# Minibinder design against a Mesorhizobium DUF4145 protein

The target is a DUF4145 domain-containing protein from an unclassified Mesorhizobium, or possibly one domain of it.

Target sequence: MTRYDAVETAVIMSAAGLETLAGHVLGSTGGWTPNLIRNVTLAEQIRACARLLGIKGDPADQSALLAKRLRPKKGQPQGRDGFSLITEFRNGVTHPGPFNYDLDIFDAWNASQWLLEMQLLVLMNYRGRYQDRRLNRRSYAGNLSTMPVGA

Starting binder sequence: MDDKERAFFKFLKEVLKSALVRVEQSGDGDVYRAFKKYIEENGDGEKDDDDVVDALVDFIIKII

Backbone model:
Amino acid sequence: MTRYDAVETAVIMSAAGLETLAGHVLGSTGGWTPNLIRNVTLAEQIRACARLLGIKGDPADQSALLAKRLRPKKGQPQGRDGFSLITEFRNGVTHPGPFNYDLDIFDAWNASQWLLEMQLLVLMNYRGRYQDRRLNRRSYAGNLSTMPVGA
Amino acid sequence: MDDKERAFFKFLKEVLKSALVRVEQSGDGDVYRAFKKYIEENGDGEKDDDDVVDALVDFIIKII
């Protein structure tokens, strides 16, 4: 198994976790009906879940590689963000046929894991500091973030 | 509880452990203190680290 096979599996699992968690949170906290949840895209579900929990920022923050992938391109929707990228990578690795990526898939996985970690910490009412995994390749012990929730 | 729910809860435990490592690496909060305080505010008394992780997953499952 190559390193890419492992990270592809991780991206799929993280996206599935985000989808399941969003379904629960949107239903229980947001009052969304199952019909409403089914009628929006996965990116919209996880974005709405993060907003409902008060999470600020964008999963693609801190990644030059993801920023490059978000550059406007012919034939792509406008206003793509890190929530879009999480679903684009999940879809890309699950579809039959080629999905072109490079090292940016590792940043996509980190973005999805960051979002999962933030959501769980918020659900537990944690509002303190944490080491941001998205900074891991560029950081040492002093590179700390405060939970990305309201002041 | 079916196998899909069990897999999801196991996944949540792994994500939560990873999140707690990130909190501990911050130096802001002893993992024990941050979540002990949270759990004690919900009336469960003193907990060790393994109990804290299990209690937090159970709490999250209850609210979602």

All structures and outcomes here come from a structural model, so they are plausible predictions that no experiment has checked.

1. Phe11Tyr adds a hydroxyl to a ring in the binder's first helix that lies against target Met13, Gly17 and Leu116. The variant is predicted to bind far worse than the starting binder, which remains the working design. Tyr11 hydrogen-bonds to target Gln113 and the Ser14 backbone but leaves Gly17, and the distant bond from binder Asp28 to target Tyr126 disappears. Accommodating the hydroxyl may unsettle the helix.

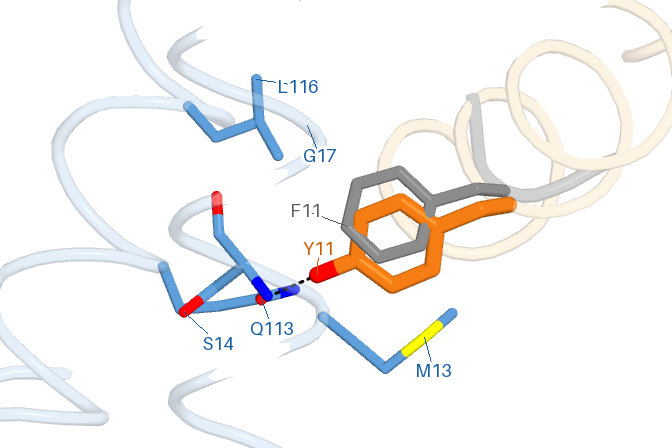
Phe11Tyr near target Met13, Ser14, Gly17, Gln113 and Leu116, with the old side chain gray, the new one orange and target residues blue. These views use one predicted model apiece and draw its polar contacts as dashes; the text counts only contacts that most of the models share.

2. Ile64Ala shortens the binder's last residue, which touches target His24 and Leu123. Predicted affinity is far lower, and the mutation is dropped. The model cannot place this variant reliably, suggesting that the isoleucine's hydrophobic bulk helps anchor the C-terminus.

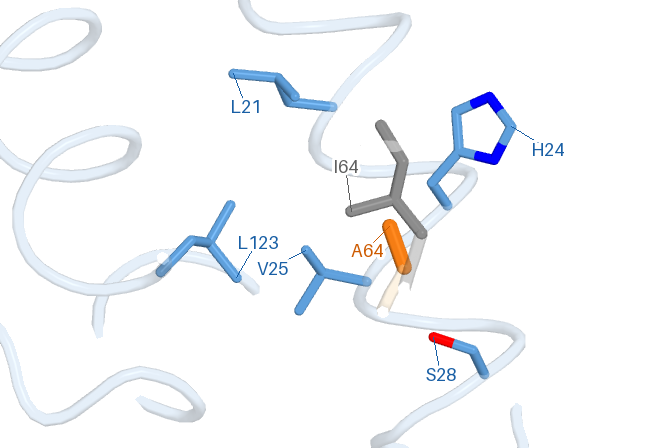
Ile64Ala beside target Leu21, His24 and Leu123.

3. Val15Phe and Asp28Trp come together. Binder Val15 sits against target Leu116, Glu117 and Leu120, while Asp28, in the second helix, hydrogen-bonds to target Tyr126 and the Arg129 backbone. The pair ranks far worse than the working design, and no dependable binding mode emerges. Crowding at position 15 or lost hydrogen bonds at 28 could each be responsible.

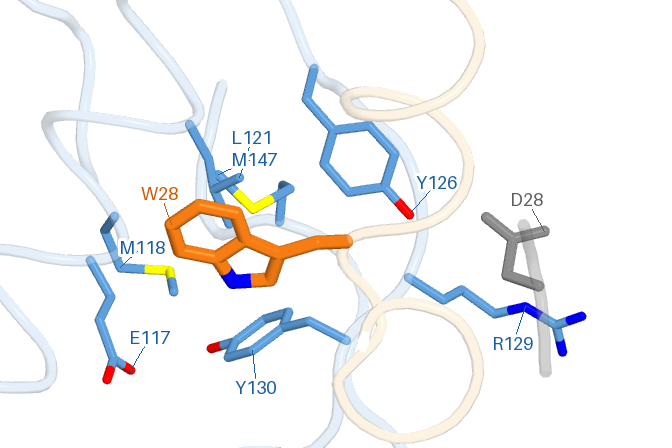
Asp28Trp near target Tyr126 and Arg129, with the variant overlaid on the earlier design's pose.

4. Val15Trp and Leu16Met alter neighbors in the first helix, the valine touching target Leu116, Glu117 and Leu120 and the leucine touching Leu120 and Met124. This variant scores far below the working design, with an uncertain placement. Tryptophan may be too large for the space valine fills, although its effect cannot be separated from the methionine's.

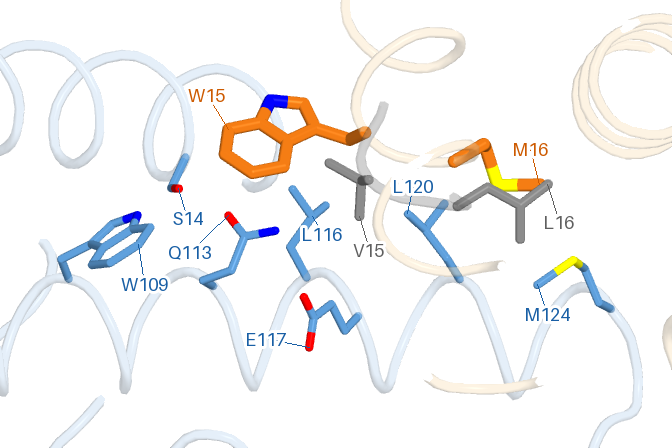
Val15Trp and Leu16Met with target Leu116, Glu117, Leu120 and Met124.

5. Phe11Val removes the ring lying against target Met13, Gly17 and Leu116, and Tyr38Leu changes a second-helix residue with no lasting target contact. The variant ranks about level, so the working design stands. Val11 reaches only Met13, and binder Leu16, Gln25 and Asp28 also give up contacts. The ring appears dispensable, though the two mutations could be offsetting each other.

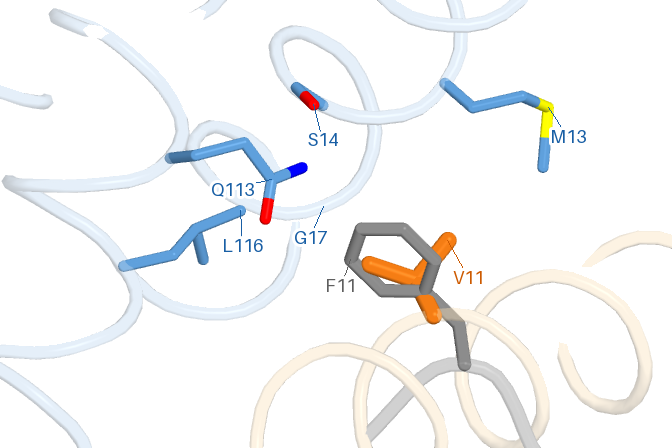
Phe11Val near target Met13, Gly17 and Leu116.

6. Phe8Lys puts a positive charge where the binder's first helix rests a ring on target Thr20 and Leu21. The variant is predicted to bind far worse and is set aside. Its position on the target is unresolved, probably because a flexible, charged chain is a poor substitute for a broad nonpolar face.

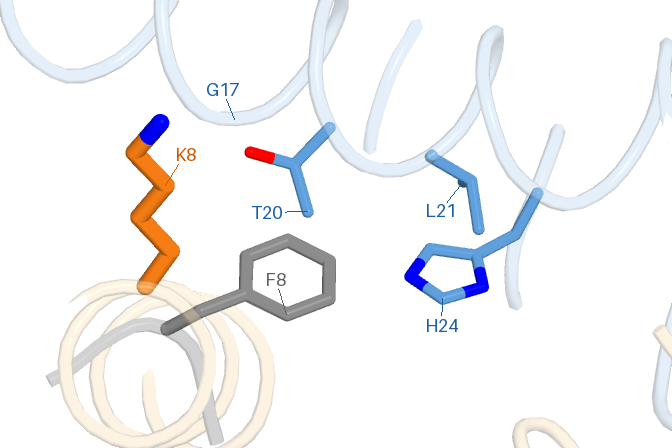
Phe8Lys beside target Gly17, Thr20 and Leu21.

7. Leu12Phe enlarges a first-helix residue that touches target Leu120. The result ranks worse than the working design. Phe12 leaves Leu120 for target Gly17, Thr20 and Leu21, while binder Phe8 loses Leu21 and binder Leu16 loses Met124. The new ring seems to compete for the patch that Phe8 already covers.

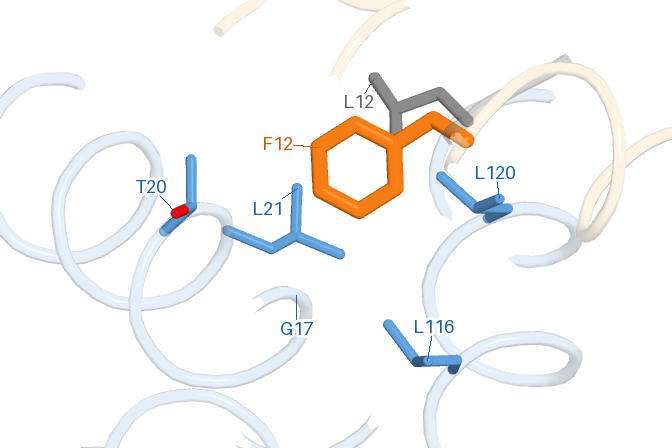
Leu12Phe among target Gly17, Thr20, Leu21 and Leu120.

8. Tyr38Leu, at a binder position without consistent target contact, is combined with Ile64Ala, which trims the side chain touching target His24 and Leu123. Predicted affinity is lower, and neither mutation is kept. Ala64 makes a backbone hydrogen bond to target Ser28, which apparently does not replace the lost packing. The contacts do not explain why the drop is milder than with Ile64Ala alone.

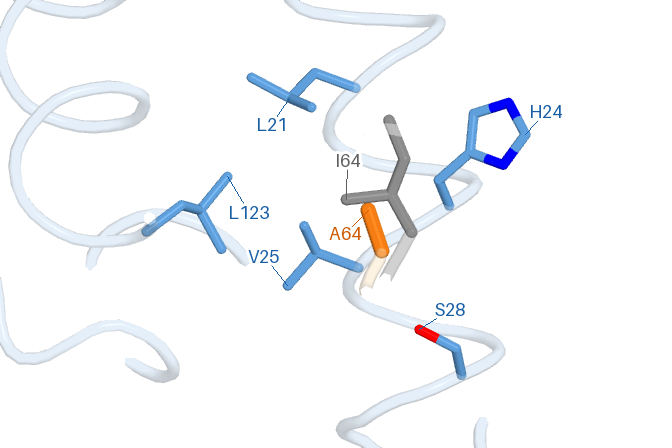
Ile64Ala with target His24, Ser28 and Leu123.

9. Ser18Tyr replaces a small first-helix residue that hydrogen-bonds to target Glu117 and Arg133. The variant scores far below the working design, and the model finds no convincing way to dock it. Tyrosine also has a hydroxyl, but holds it much farther from the backbone, so it probably overshoots these partners and crowds them with its ring.

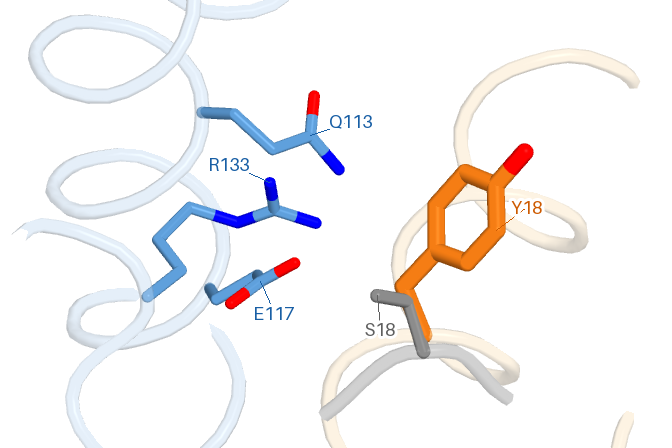
Ser18Tyr near target Glu117 and Arg133.

10. Asp30Lys and Ala34Leu change two second-helix residues, neither in regular contact with the target. The variant is predicted to bind better and becomes the working design. The new side chains do not engage the target either, and the one added contact, binder Phe11 with target Ser14, hardly explains the gain. The charge reversal or the larger leucine may steady the binder's fold, but neither can be credited alone.

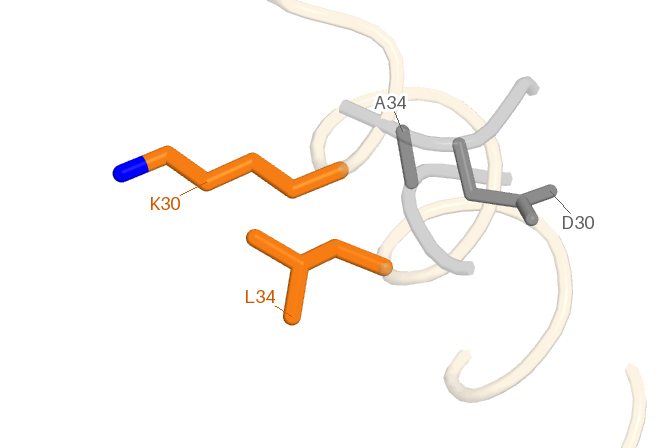
Asp30Lys and Ala34Leu, with the old binder overlaid on the new pose and no target residue near enough to draw.

11. Leu56Ile moves the branch point of a third-helix side chain that touches target Met124. It ranks far worse and is not adopted. Ile56 still reaches Met124, but binder Leu16 no longer does. That is a small change for so large a drop; branching next to the backbone may disturb how the binder's helices fit together around the methionine.

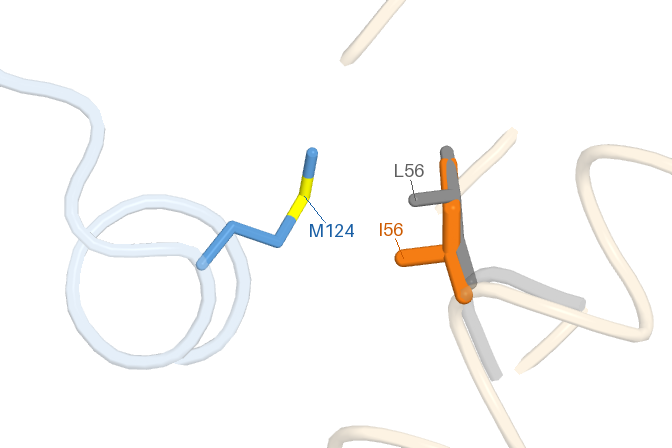
Leu56Ile against target Met124.

12. Phe8Ile swaps the ring resting on target Thr20 and Leu21 for a smaller aliphatic group. Predicted affinity is far lower than the working design's. Ile8 touches target Ala16 and Thr20, while binder Leu12 moves from Leu120 to Leu21 and binder Leu16 loses Met124. The first helix appears to slip, and with the lysine result this suggests that position 8 needs the ring's size and shape as well as hydrophobicity.

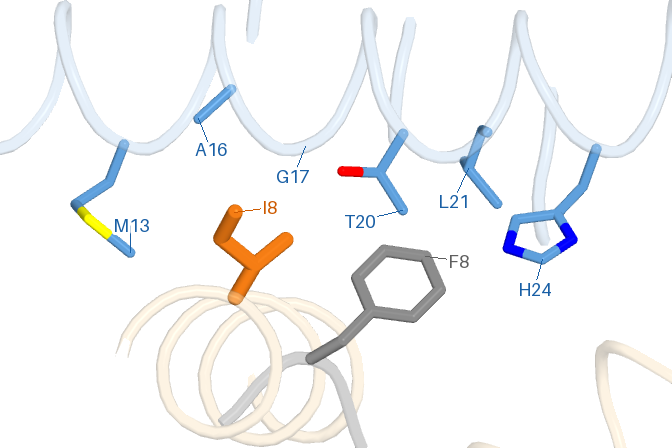
Phe8Ile near target Ala16, Thr20 and Leu21.

13. Leu16Gln and Ala19Asn introduce amides into the first helix, where Leu16 meets target Leu120 and Met124, and Ala19 meets Glu117 and Leu121. The pair scores far below the working design and yields no trustworthy complex. Burying polar groups against this largely nonpolar surface is probably costly, though each mutation's share is unknown.

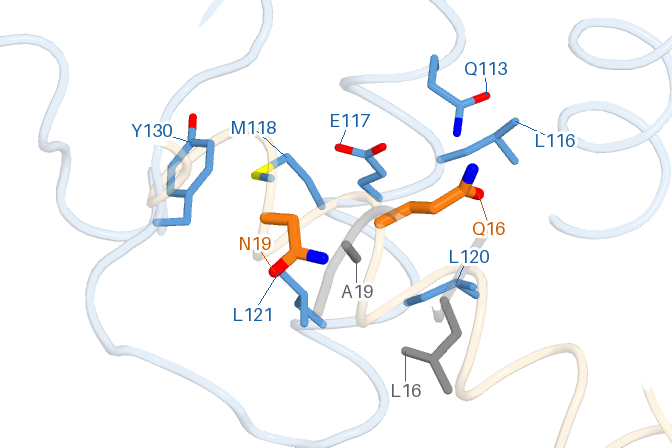
Leu16Gln and Ala19Asn near target Glu117, Leu120 and Leu121, with the variant superimposed on the earlier design's pose.

14. Phe11Val is now made alone, removing a ring that touches target Met13, Ser14, Gly17 and Leu116. The variant ranks better and takes over as the working design, retaining Lys30 and Leu34. Val11 only grazes Met13, Gly17 and Leu116. Farther along, binder Arg22 gains a hydrogen bond to the target Gln131 backbone, while Asp28 loses its bond to the Arg129 backbone. Less bulk may let the helix settle more comfortably. The neutral result in variant 5 could reflect Tyr38Leu or the absence of Lys30 and Leu34.

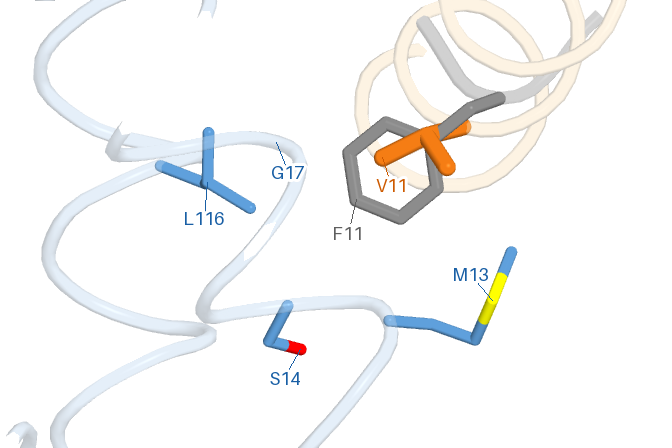
Phe11Val with target Met13, Ser14, Gly17 and Leu116.

15. Leu12Val shortens the binder residue touching target Leu120. With it, Ser26Arg replaces a serine at the end of the first helix that hydrogen-bonds to the target Arg129 backbone and lies against Arg129 and Tyr130. The variant is predicted to bind far worse, with no well-defined placement, and is discarded. Valine may fall short of Leu120, or the new arginine may crowd and repel Arg129.

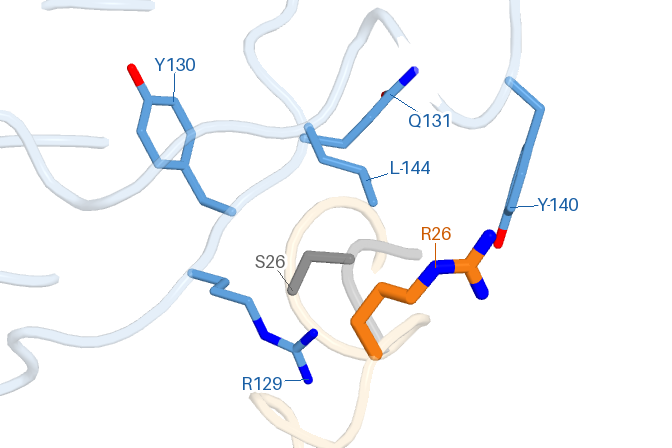
Ser26Arg near target Arg129 and Tyr130, with the variant laid over the earlier design's pose.

16. Val11Tyr puts an aromatic ring where the binder's valine lightly brushes target Met13, Gly17 and Leu116. It scores far below the working design. Tyr11 contacts those residues and hydrogen-bonds to the Ser14 backbone, but binder Arg22 and Gly27 lose hydrogen bonds to target Gln131 and Arg129. As in variant 1, a local bond seems to come at the expense of the helix's far end.

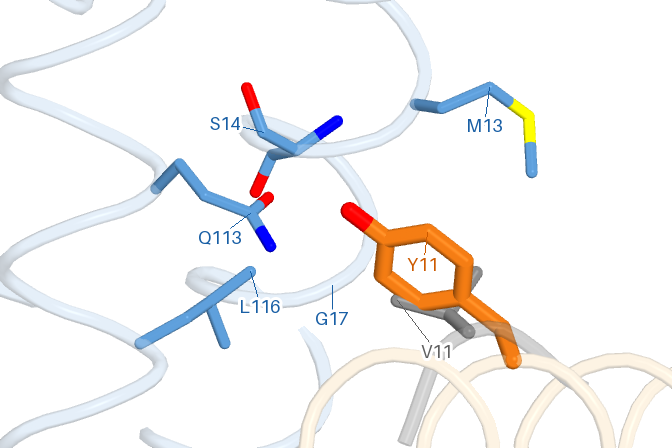
Val11Tyr among target Met13, Ser14, Gly17 and Leu116.

17. Ile64Ala is applied to the current working design, whose terminal isoleucine touches target Leu21, His24 and Leu123. Predicted affinity is far lower, and the binder's placement becomes doubtful. The mutations at 11, 30 and 34 apparently do not remove the need for this anchor.

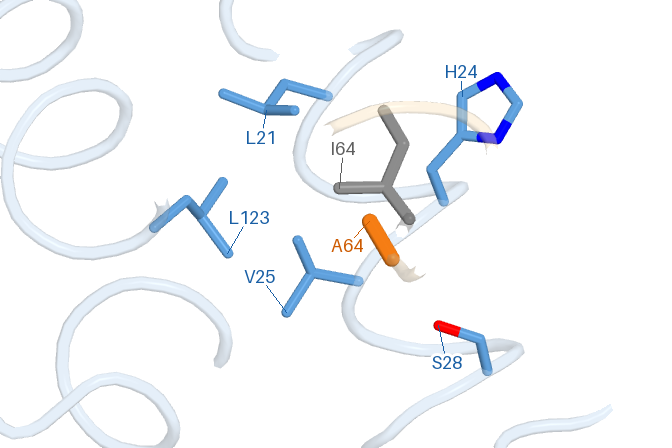
Ile64Ala next to target Leu21, His24 and Leu123.

18. Lys37Arg exchanges one positive side chain for another at a second-helix position with no persistent target contact. The variant ranks about the same, and Lys37 stays. Arg37 makes no lasting contact either, and although binder Gly27 loses its backbone bond to target Arg129, the conservative swap seems to matter little.

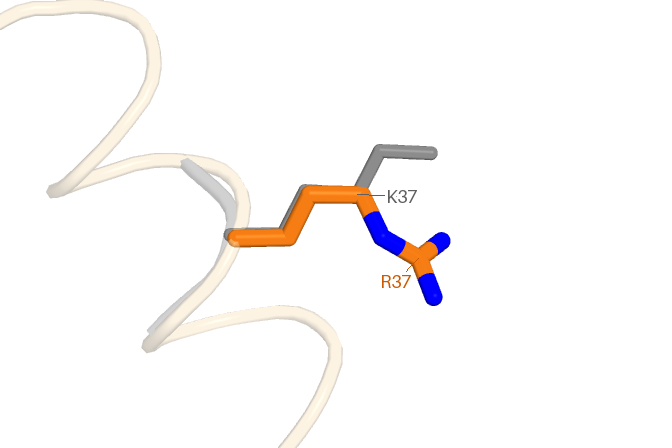
Lys37Arg, with no target residue close enough to show.

19. Val11Tyr, at the binder's light contact with target Met13, Gly17 and Leu116, is paired with Ile61Leu, at a third-helix position that does not consistently touch the target. The pair ranks far worse and is dropped. Tyr11 again bonds to the Ser14 backbone, while binder Gly27, Asp28 and Ile64 lose contacts with target Arg129, Tyr126 and Leu21, respectively. Variant 16 suggests that tyrosine alone can account for the drop, and Leu61 does not rescue it.

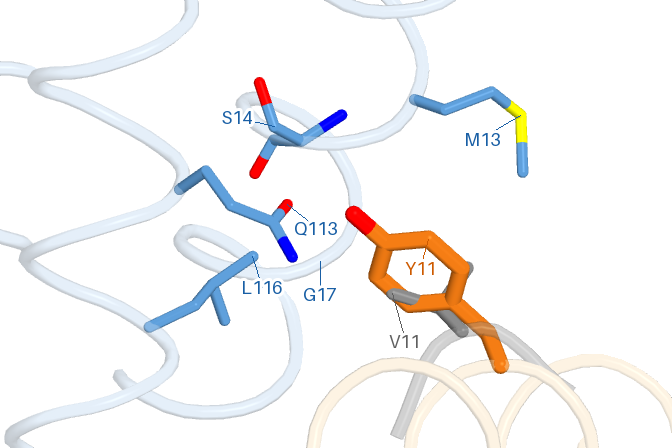
Val11Tyr beside target Met13, Ser14, Gly17 and Leu116.

The best design overall is variant 14, carrying Phe11Val, Asp30Lys and Ala34Leu. It ranks far better than the starting binder, and its interface is modelled with confidence.

Final binder sequence: MDDKERAFFKVLKEVLKSALVRVEQSGDGKVYRLFKKYIEENGDGEKDDDDVVDALVDFIIKII

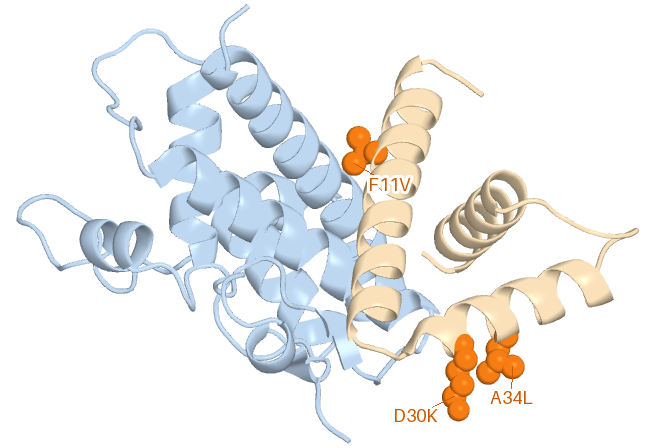
The whole final complex, with the target pale blue, the binder pale orange and side chains that differ from the start as orange spheres.

The predictions favor a closely fitted hydrophobic face against this target's helices. Binder position 8 prefers phenylalanine over target Gly17, Thr20 and Leu21, and position 12 prefers leucine against Leu120. Position 56 prefers leucine at Met124, and position 64 needs a sizable nonpolar side chain such as isoleucine against Leu21, His24 and Leu123. Binder Val15, Leu16 and Ala19 cover the stretch from target Leu116 to Met124. Bulkier or polar replacements there fare badly, though they were tried only in pairs. Binder Val23, Val31, Phe35, Ile60 and Ile63 complete this face but were not varied.

At the polar end, the predictions favor a small serine at 18 bonding to target Glu117 and Arg133. Binder Arg22 bonds to target Gln131 despite the nearby positive charges of Arg133 and Arg137, Ser26 and Gly27 bond to Arg129, and Asp28 bonds to Tyr126. These are reasonable to preserve, although none of those four was changed alone.

Position 11 does best with a small nonpolar residue, and Lys30 with Leu34 is favored as a pair away from the interface. The changes to avoid are tyrosine at 11 or 18, a second ring at 12, losing the ring at 8, isoleucine at 56 and alanine at 64. In these models, a new local contact is a poor trade when it shifts the first helix out of its other contacts.